# Minibinder variants against hemerythrin-like protein PA1673

The target is hemerythrin-like protein PA1673 from Rhodospirillales.

Target sequence: MPAWTESLSVGVPVLDEHHRHLFHLLATLDGMAGGSVGQDAVRSVFDDLNGYIAYHFAEEEAMMARADFPFLELHRHSHQTIAMRVADMSAELSMANVERVIRELHDFLVGWLVHHIEIEDFEYRPFLSGDK

Starting binder sequence: MLTPREKRRRRALRQMAAVKRAYVRAFLRILAGSPRMSGAEFQRELRRLKRIYERAMRPLLREYMA

Predicted starting complex, target first:
Amino acid sequence: MPAWTESLSVGVPVLDEHHRHLFHLLATLDGMAGGSVGQDAVRSVFDDLNGYIAYHFAEEEAMMARADFPFLELHRHSHQTIAMRVADMSAELSMANVERVIRELHDFLVGWLVHHIEIEDFEYRPFLSGDK
Amino acid sequence: MLTPREKRRRRALRQMAAVKRAYVRAFLRILAGSPRMSGAEFQRELRRLKRIYERAMRPLLREYMA
Repeated sequence: MPAWTESLSVGVPVLDEHHRHLFHLLATLDGMAGGSVGQDAVRSVFDDLNGYIAYHFAEEEAMMARADFPFLELHRHSHQTIAMRVADMSAELSMANVERVIRELHDFLVGWLVHHIEIEDFEYRPFLSGDK
Repeated sequence: MLTPREKRRRRALRQMAAVKRAYVRAFLRILAGSPRMSGAEFQRELRRLKRIYERAMRPLLREYMA
């Protein structure tokens, strides 16, 4: 399972820190998948995840906007789609399905996060690191 | 008055935007289908899309940077 490494750096320290934190939340979620954890603890991690995703996307989009990144609107659309998917999966959480929902959310986000960084986020590197 | 270099960059940008729009459509389709996939299937679809995208974008980026 992938973790954040220097090969995923987008050249913007604050955004790299955000990405690192997302990997940390995913590791927390993975640790819960096989355990006997209370629904309140799982709900709390889901709330943290949803809030952090929204925060990270807003900060990243603001930096892209300040740099006049030409694909900002397409990037924003991708962010909205992911945020909606995570919110929908969080809303499915119940006592009967908690282990399945944790596993599905974890697998989805791990697959998405690396892909998004390497494809979409890497595109803004030349614009954010010295754009005019 | 655009120089030949400026004209090439504008054309490359237009072509890159078209490739990006196609990528976003394909990515959203994979995302919409992901609840019916295993994690391995999802990863394979993303890797396929990445390869296709990079192949299309590489020459356009070279032209933009030239």

All structures here are computed, so every effect on binding is a prediction rather than a measurement.

## Round 1: L28Y and L49F

Each round edits the reference, the best design so far, beginning with the starting binder. Binder Leu28 in helix 1 rests against target Thr81, while Leu49 in helix 2 grazes target His115. Both become aromatic.

The binding outlook is likely neutral, and neither edit is kept. Tyr28 reaches target Ser78 as well as Thr81, and Phe49 stays at the margin. Extra bulk beside these small polar residues seems to add little.

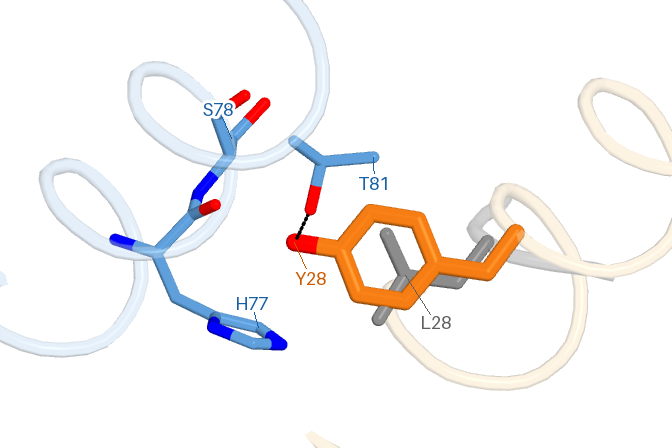
L28Y beside target His77, Ser78 and Thr81, with the old side chain gray, the new one orange and target residues blue. These views use one predicted model apiece and draw its polar contacts as dashes; the description keeps to bonds found in a majority of the models.

## Round 2: P35R and L61F

Pro35, in the binder's loop, lies against target Arg85. Binder Leu61, late in helix 2, has no lasting target contact.

If tested, this pair should come out level with the reference, which stands. Arg35 forms a salt bridge with target Glu92 but sits near the positive Arg85, so attraction and repulsion may cancel. Phe61 meets target Pro126 and Phe127 without an evident net benefit.

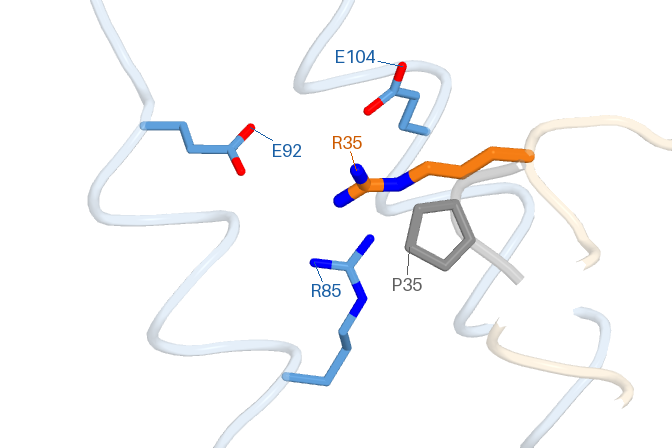
P35R with target Arg85, Glu92 and Glu104.

## Round 3: K20R and E54D

Binder Lys20 in helix 1 lies along target Phe71 and Leu74 and pairs with Glu123. Binder Glu54 in helix 2 skims target Ile119. Both edits preserve charge.

Predicted affinity is maintained, and the reference stays. Arg20 bridges to target Glu120 and Glu123 but leaves Phe71, while the shorter Asp54 has no stable contact. The gains and losses plausibly balance.

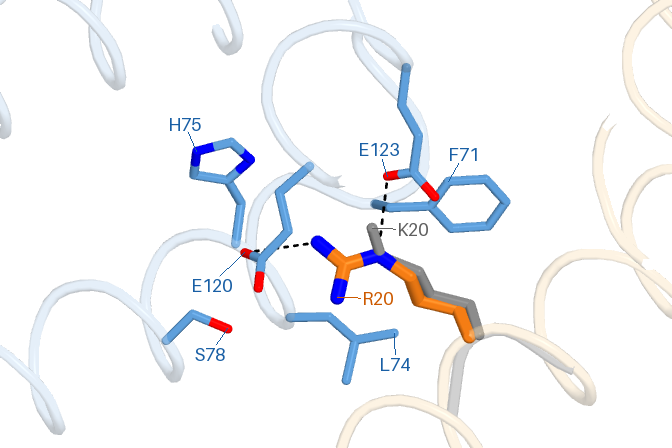
K20R with target Phe71, Leu74, Glu120 and Glu123.

## Round 4: P35Y

This edit replaces the binder's loop proline, which leans on target Arg85, with tyrosine.

In modeled binding, the variant is essentially unchanged, so Pro35 remains. An aromatic ring can stack on arginine, but Tyr35 only brushes Arg85. Together with round 2, this suggests a tolerant position.

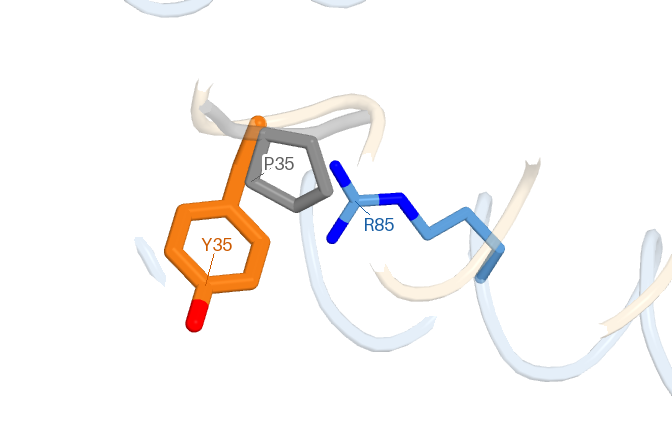
P35Y next to target Arg85.

## Round 5: L31I

Binder Leu31, near the end of helix 1, touches target Ile82 and Phe108. Isoleucine has the same size but branches closer to the backbone.

The predicted binding outlook is strongly positive, and L31I enters the reference. Ile31 keeps both partners and adds target Thr81 and Arg85. Binder Phe27 gains target Ser78 and binder Ser34 gains Phe108, although binder Leu46 loses target Gly111. Since hydrophobicity hardly changes, a better fit of shape is the likely cause.

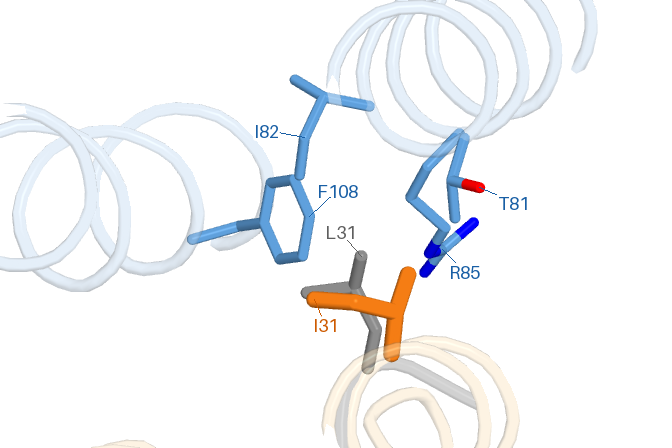
L31I among target Thr81, Ile82, Arg85 and Phe108.

## Round 6: L28D

In the reference, binder Leu28 sits against target His77 and Thr81. The edit puts a short, acidic side chain there.

If tested, L28D should come out ahead of the reference, and it is carried forward. Asp28 stays against His77 and hydrogen-bonds to both residues. This polar patch probably prefers a hydrogen-bond acceptor to packing alone, which is all that leucine or the tyrosine of round 1 provides here.

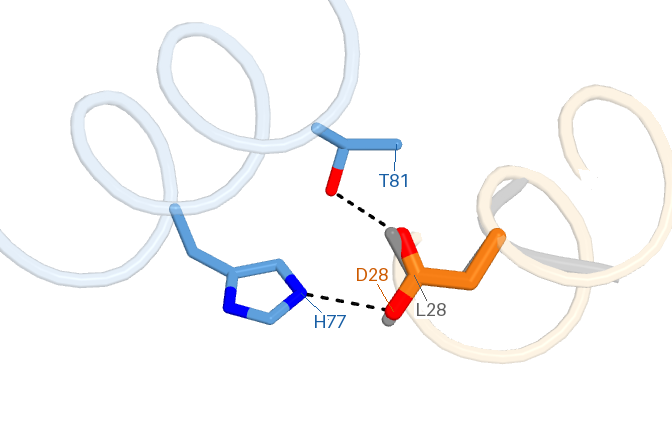
L28D with target His77 and Thr81.

## Round 7: A17L and L61F

Binder Ala17 in helix 1 scarcely reaches target Phe71 and Leu74, and binder Leu61 has no settled partner. Both side chains grow.

Computed affinity improves, and both edits join L31I and L28D in the reference. Leu17 presses on target Phe71, and Phe61 on target Pro126. Burying more nonpolar surface is a likely explanation. The neutral result with L61F in round 2 hints that Leu17 matters more, but neither edit is made alone.

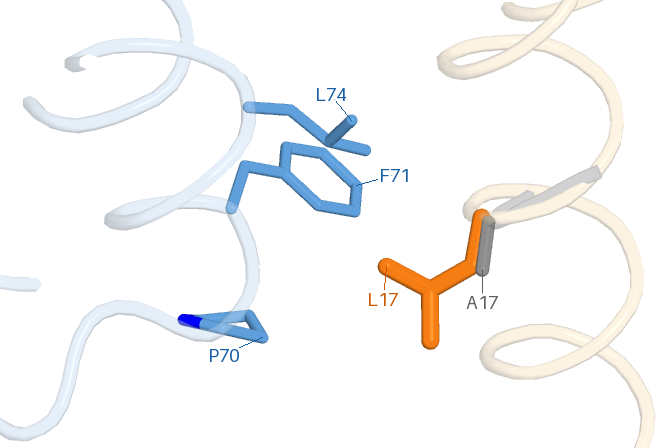
A17L with target Pro70, Phe71 and Leu74.

## Round 8: I31T and K50H

Binder Ile31 nestles among target Thr81, Ile82, Arg85 and Phe108. Binder Lys50 in helix 2 forms a salt bridge with target Glu118 and touches Ile119.

Predicted binding is severely impaired, and the pair is dropped. Thr31 gains a backbone hydrogen bond with Arg85 but loses Ile82. His50 lies against target His115 and Ile119 without the salt bridge. Binder Ser34, Pro35 and Leu46 also shed contacts, and binder Arg36 approaches the like-charged Arg85. Poorer packing and poorer charge pairing may both contribute.

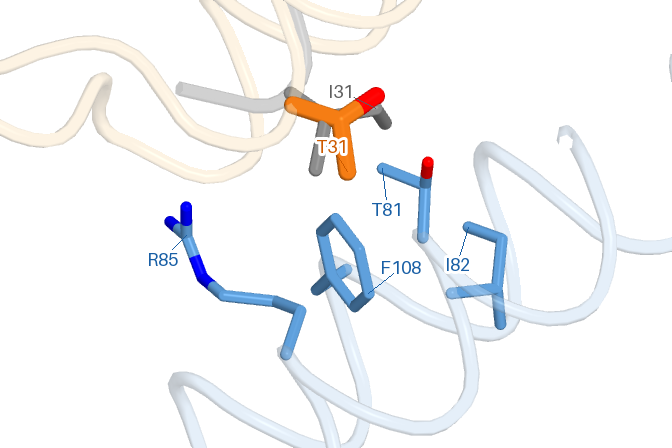
I31T among target Thr81, Ile82, Arg85 and Phe108.

## Round 9: L13S and L46V

Binder Leu13 in helix 1 touches target Pro70, and binder Leu46 in helix 2 covers target Gly111 and His115. Both side chains shrink.

The modeled outlook for binding is strongly negative, so both leucines stay. Ser13 loses touch with the target, and Val46 retains only His115. Binder Phe27 also comes away from target Ser78 and Thr81, and binder Ile31 from target Ile82. The smaller residues may loosen the wider interface, though their separate effects are unknown.

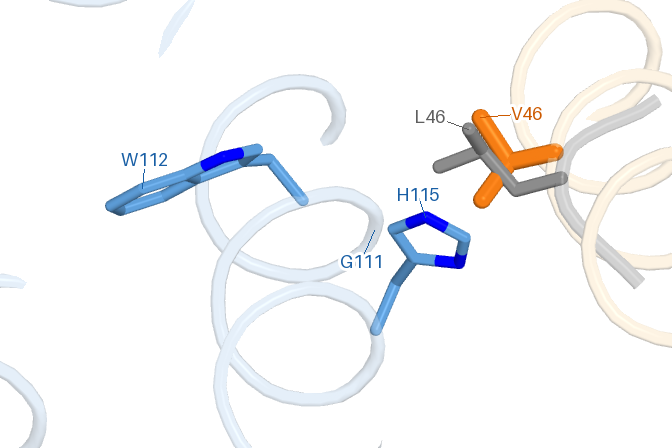
L46V with target Gly111, Trp112 and His115.

## Round 10: K20L

Binder Lys20 now lies on target Leu74 and forms salt bridges with Glu120 and Glu123. Leucine offers hydrocarbon without the charge.

In a test, K20L should fall far behind the reference, and it is discarded. Leu20 contacts target Phe71 and Leu74 but cannot pair with either glutamate. Because arginine is tolerated in round 3, positive charge appears to be what this position needs.

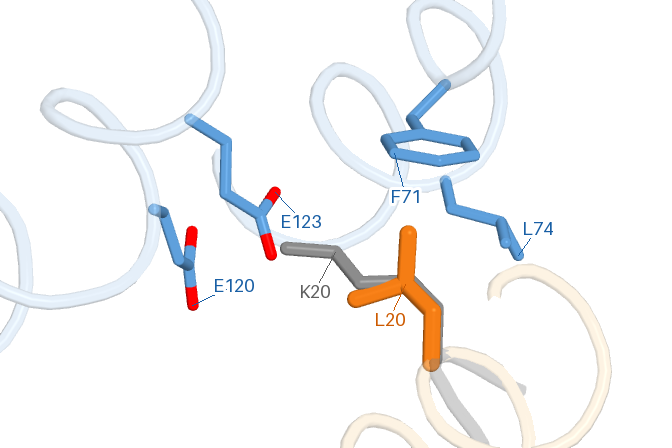
K20L with target Phe71, Leu74, Glu120 and Glu123.

## Round 11: D28E and Q43E

Binder Asp28 hydrogen-bonds to target His77 and Thr81, while binder Gln43 in helix 2 rests on target Gly111. Both become glutamate.

Expected affinity holds steady, and the reference stands. Glu28 keeps the bond to His77 but not to Thr81. Glu43 only skims Gly111, which binder Leu46 also leaves. An acceptor for His77 may be enough at position 28.

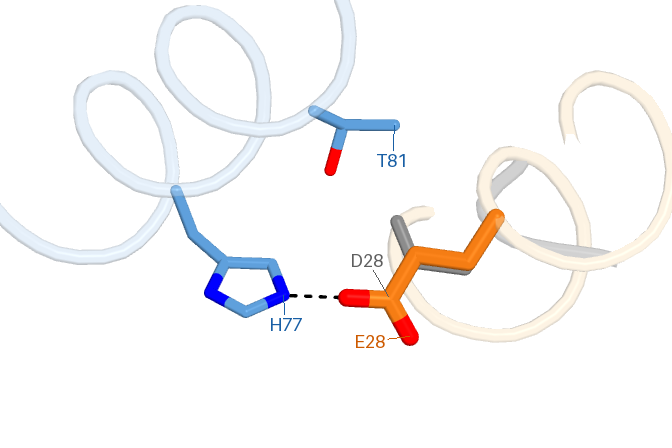
D28E with target His77 and Thr81.

## Round 12: L13M

Binder Leu13, which contacts target Pro70, becomes the longer, more flexible methionine.

Binding-wise, the variant is predicted to be unchanged, and it is not adopted. Met13 spans target Pro70 and Phe71, and binder Lys20 also meets Phe71. Either nonpolar side chain seems adequate against this target loop.

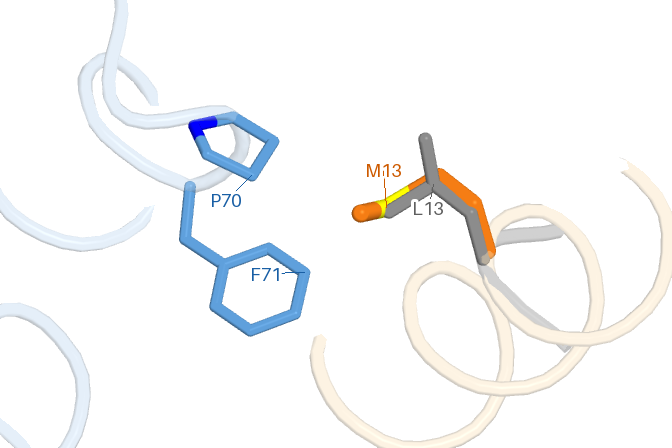
L13M beside target Pro70 and Phe71.

## Round 13: F61E

Binder Phe61 rests on target Pro126. The edit swaps its ring for a negatively charged side chain.

The outlook for binding is likely neutral, and Phe61 stays. Glu61 gives up Pro126 and sits near the similarly charged target Glu123, while binder Leu13 and Lys20 pick up target Phe71. Either those contacts compensate or, as round 2 also suggests, position 61 contributes little.

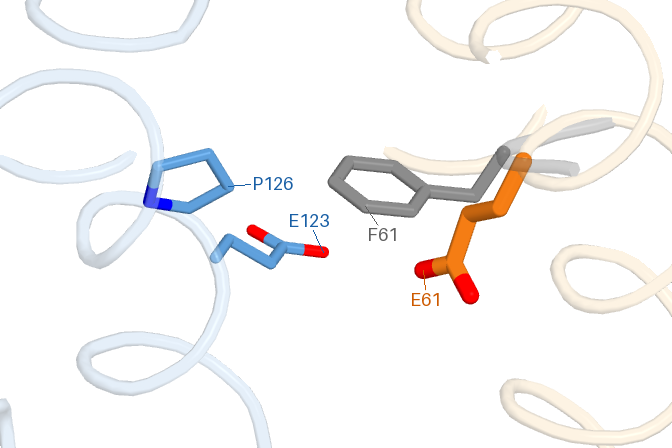
F61E with target Glu123 and Pro126.

## Round 14: F27E and Y53R

Binder Phe27 in helix 1 lies across target Ser78, Thr81, Ile82 and Trp112. Binder Tyr53 in helix 2 contacts target Ile119 and Glu123, hydrogen-bonding to the latter. Both become charged.

If tested, the pair should finish far behind the reference, so it is set aside. Glu27 hydrogen-bonds to target Ser78 and His115 but lies close to target Glu120, which loses its salbridge partner, binder Lys20. Arg53 pairs with Glu123 and bonds to the Ile119 backbone. Lost aromatic packing and repulsion between the acids probably outweigh the new bonds, though neither edit is isolated.

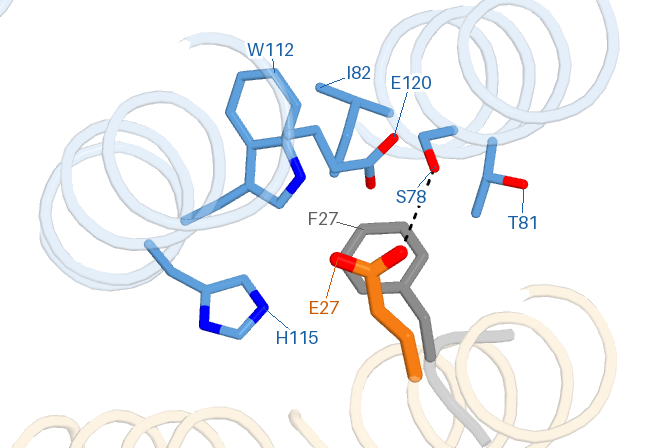
F27E among target Ser78, Thr81, Ile82, Trp112, His115 and Glu120.

## Round 15: L13K and F61Y

Binder Leu13 and Phe61 touch target Pro70 and Pro126, respectively. One position gains a charge and the other a hydroxyl.

Predicted affinity worsens, and neither edit is retained. Lys13 hardly reaches Pro70, whereas Tyr61 still rests on Pro126. Since position 61 tolerates even glutamate, weaker nonpolar contact at position 13 is the more plausible cause, but the pairing leaves this unproven.

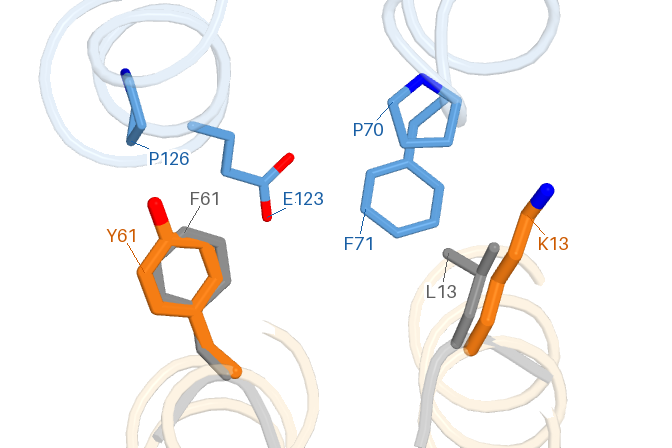
F61Y and L13K with target Pro70, Phe71, Glu123 and Pro126.

## Round 16: R21K

Binder Arg21 in helix 1 runs alongside target Leu74. Lysine keeps the charge with a smaller tip.

The variant's computed binding is about the same, so Arg21 remains. Lys21 also touches Leu74, suggesting that the contact relies on the hydrocarbon stem both residues have.

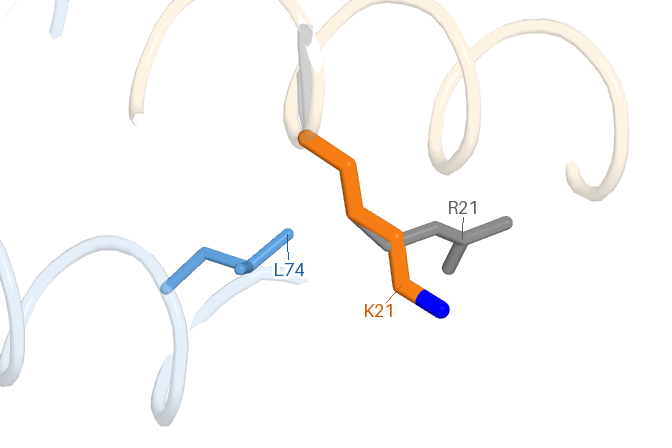
R21K beside target Leu74.

## Round 17: L17M and F27L

Binder Leu17 meets target Phe71, and binder Phe27 covers target Ser78, Thr81, Ile82 and Trp112. Both replacements are nonpolar.

The binding outlook is probably neutral, leaving the reference in place. Met17 keeps Phe71, but Leu27 makes only glancing contacts. Binder Lys20 and Tyr23 gain packing, while binder Ile31, Phe42 and Gln43 lose some. The contacts do not readily explain why removing the ring costs so little.

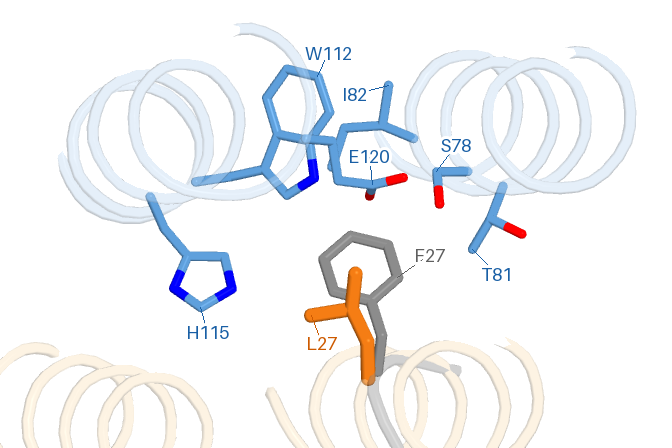
F27L among target Ser78, Thr81, Ile82, Trp112, His115 and Glu120.

## Round 18: Y53L

Binder Tyr53 lies against target Ile119 and Glu123 and hydrogen-bonds to the glutamate. Leucine is shorter and entirely nonpolar.

If tested, Y53L should trail the reference, so the tyrosine stays. Leu53 only grazes both partners, and binder Lys20 loses its salt bridge to target Glu120. Tyrosine's reach and polar tip both appear useful here.

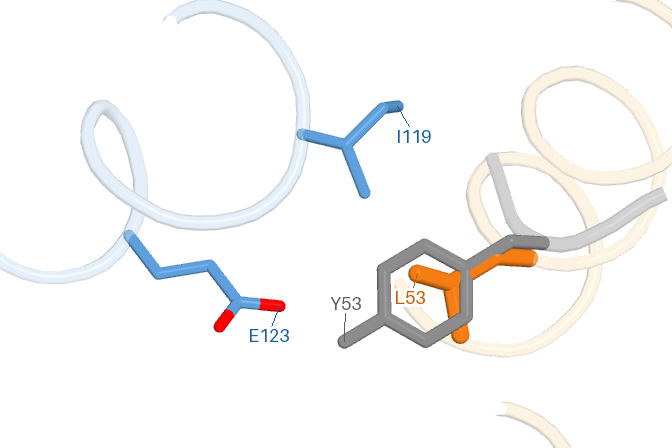
Y53L with target Ile119 and Glu123.

## The design with A17L, L28D, L31I and L61F

The best design overall is the reference set in round 7, which is predicted to bind far better than the starting binder. Its interface is modeled with confidence.

Final binder sequence: MLTPREKRRRRALRQMLAVKRAYVRAFDRIIAGSPRMSGAEFQRELRRLKRIYERAMRPLFREYMA

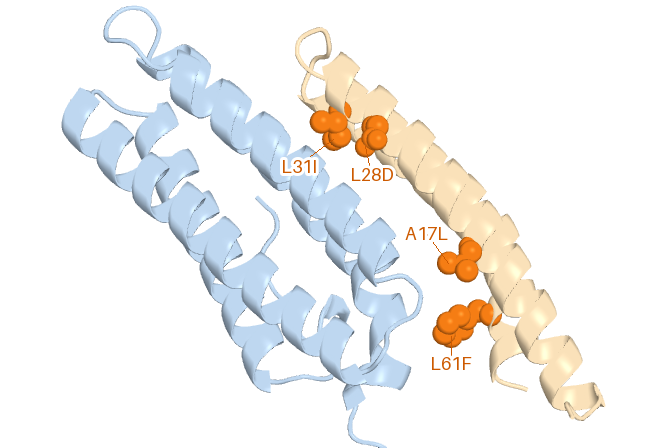
The final complex, with the target pale blue, the binder pale orange and side chains that differ from the start as orange spheres.

## What this target wants from a binder

On binder helix 1, the predictions favor isoleucine at 31, fitted against target Ile82 and Phe108, an acidic hydrogen-bond acceptor at 28 facing target His77, and a positive charge at 20 for target Glu120 and Glu123. On helix 2, they favor tyrosine at 53, reaching target Ile119 and Glu123. A single-edit variant supports each choice.

Paired edits give less direct support for nonpolar side chains at binder positions 13 and 17 against target Pro70 and Phe71, a hydrophobic residue at 27 near target Trp112, leucine at 46 over target Gly111, and lysine at 50 beside target Glu118. Binder positions 35 and 61 seem permissive, and 21 accepts either arginine or lysine.

The predictions argue against removing the charge at binder position 20 or shortening Tyr53 to leucine. More tentatively, they disfavor polar residues at 13 and 31, a smaller side chain at 46, and an acid at 27, where it would sit close to target Glu120.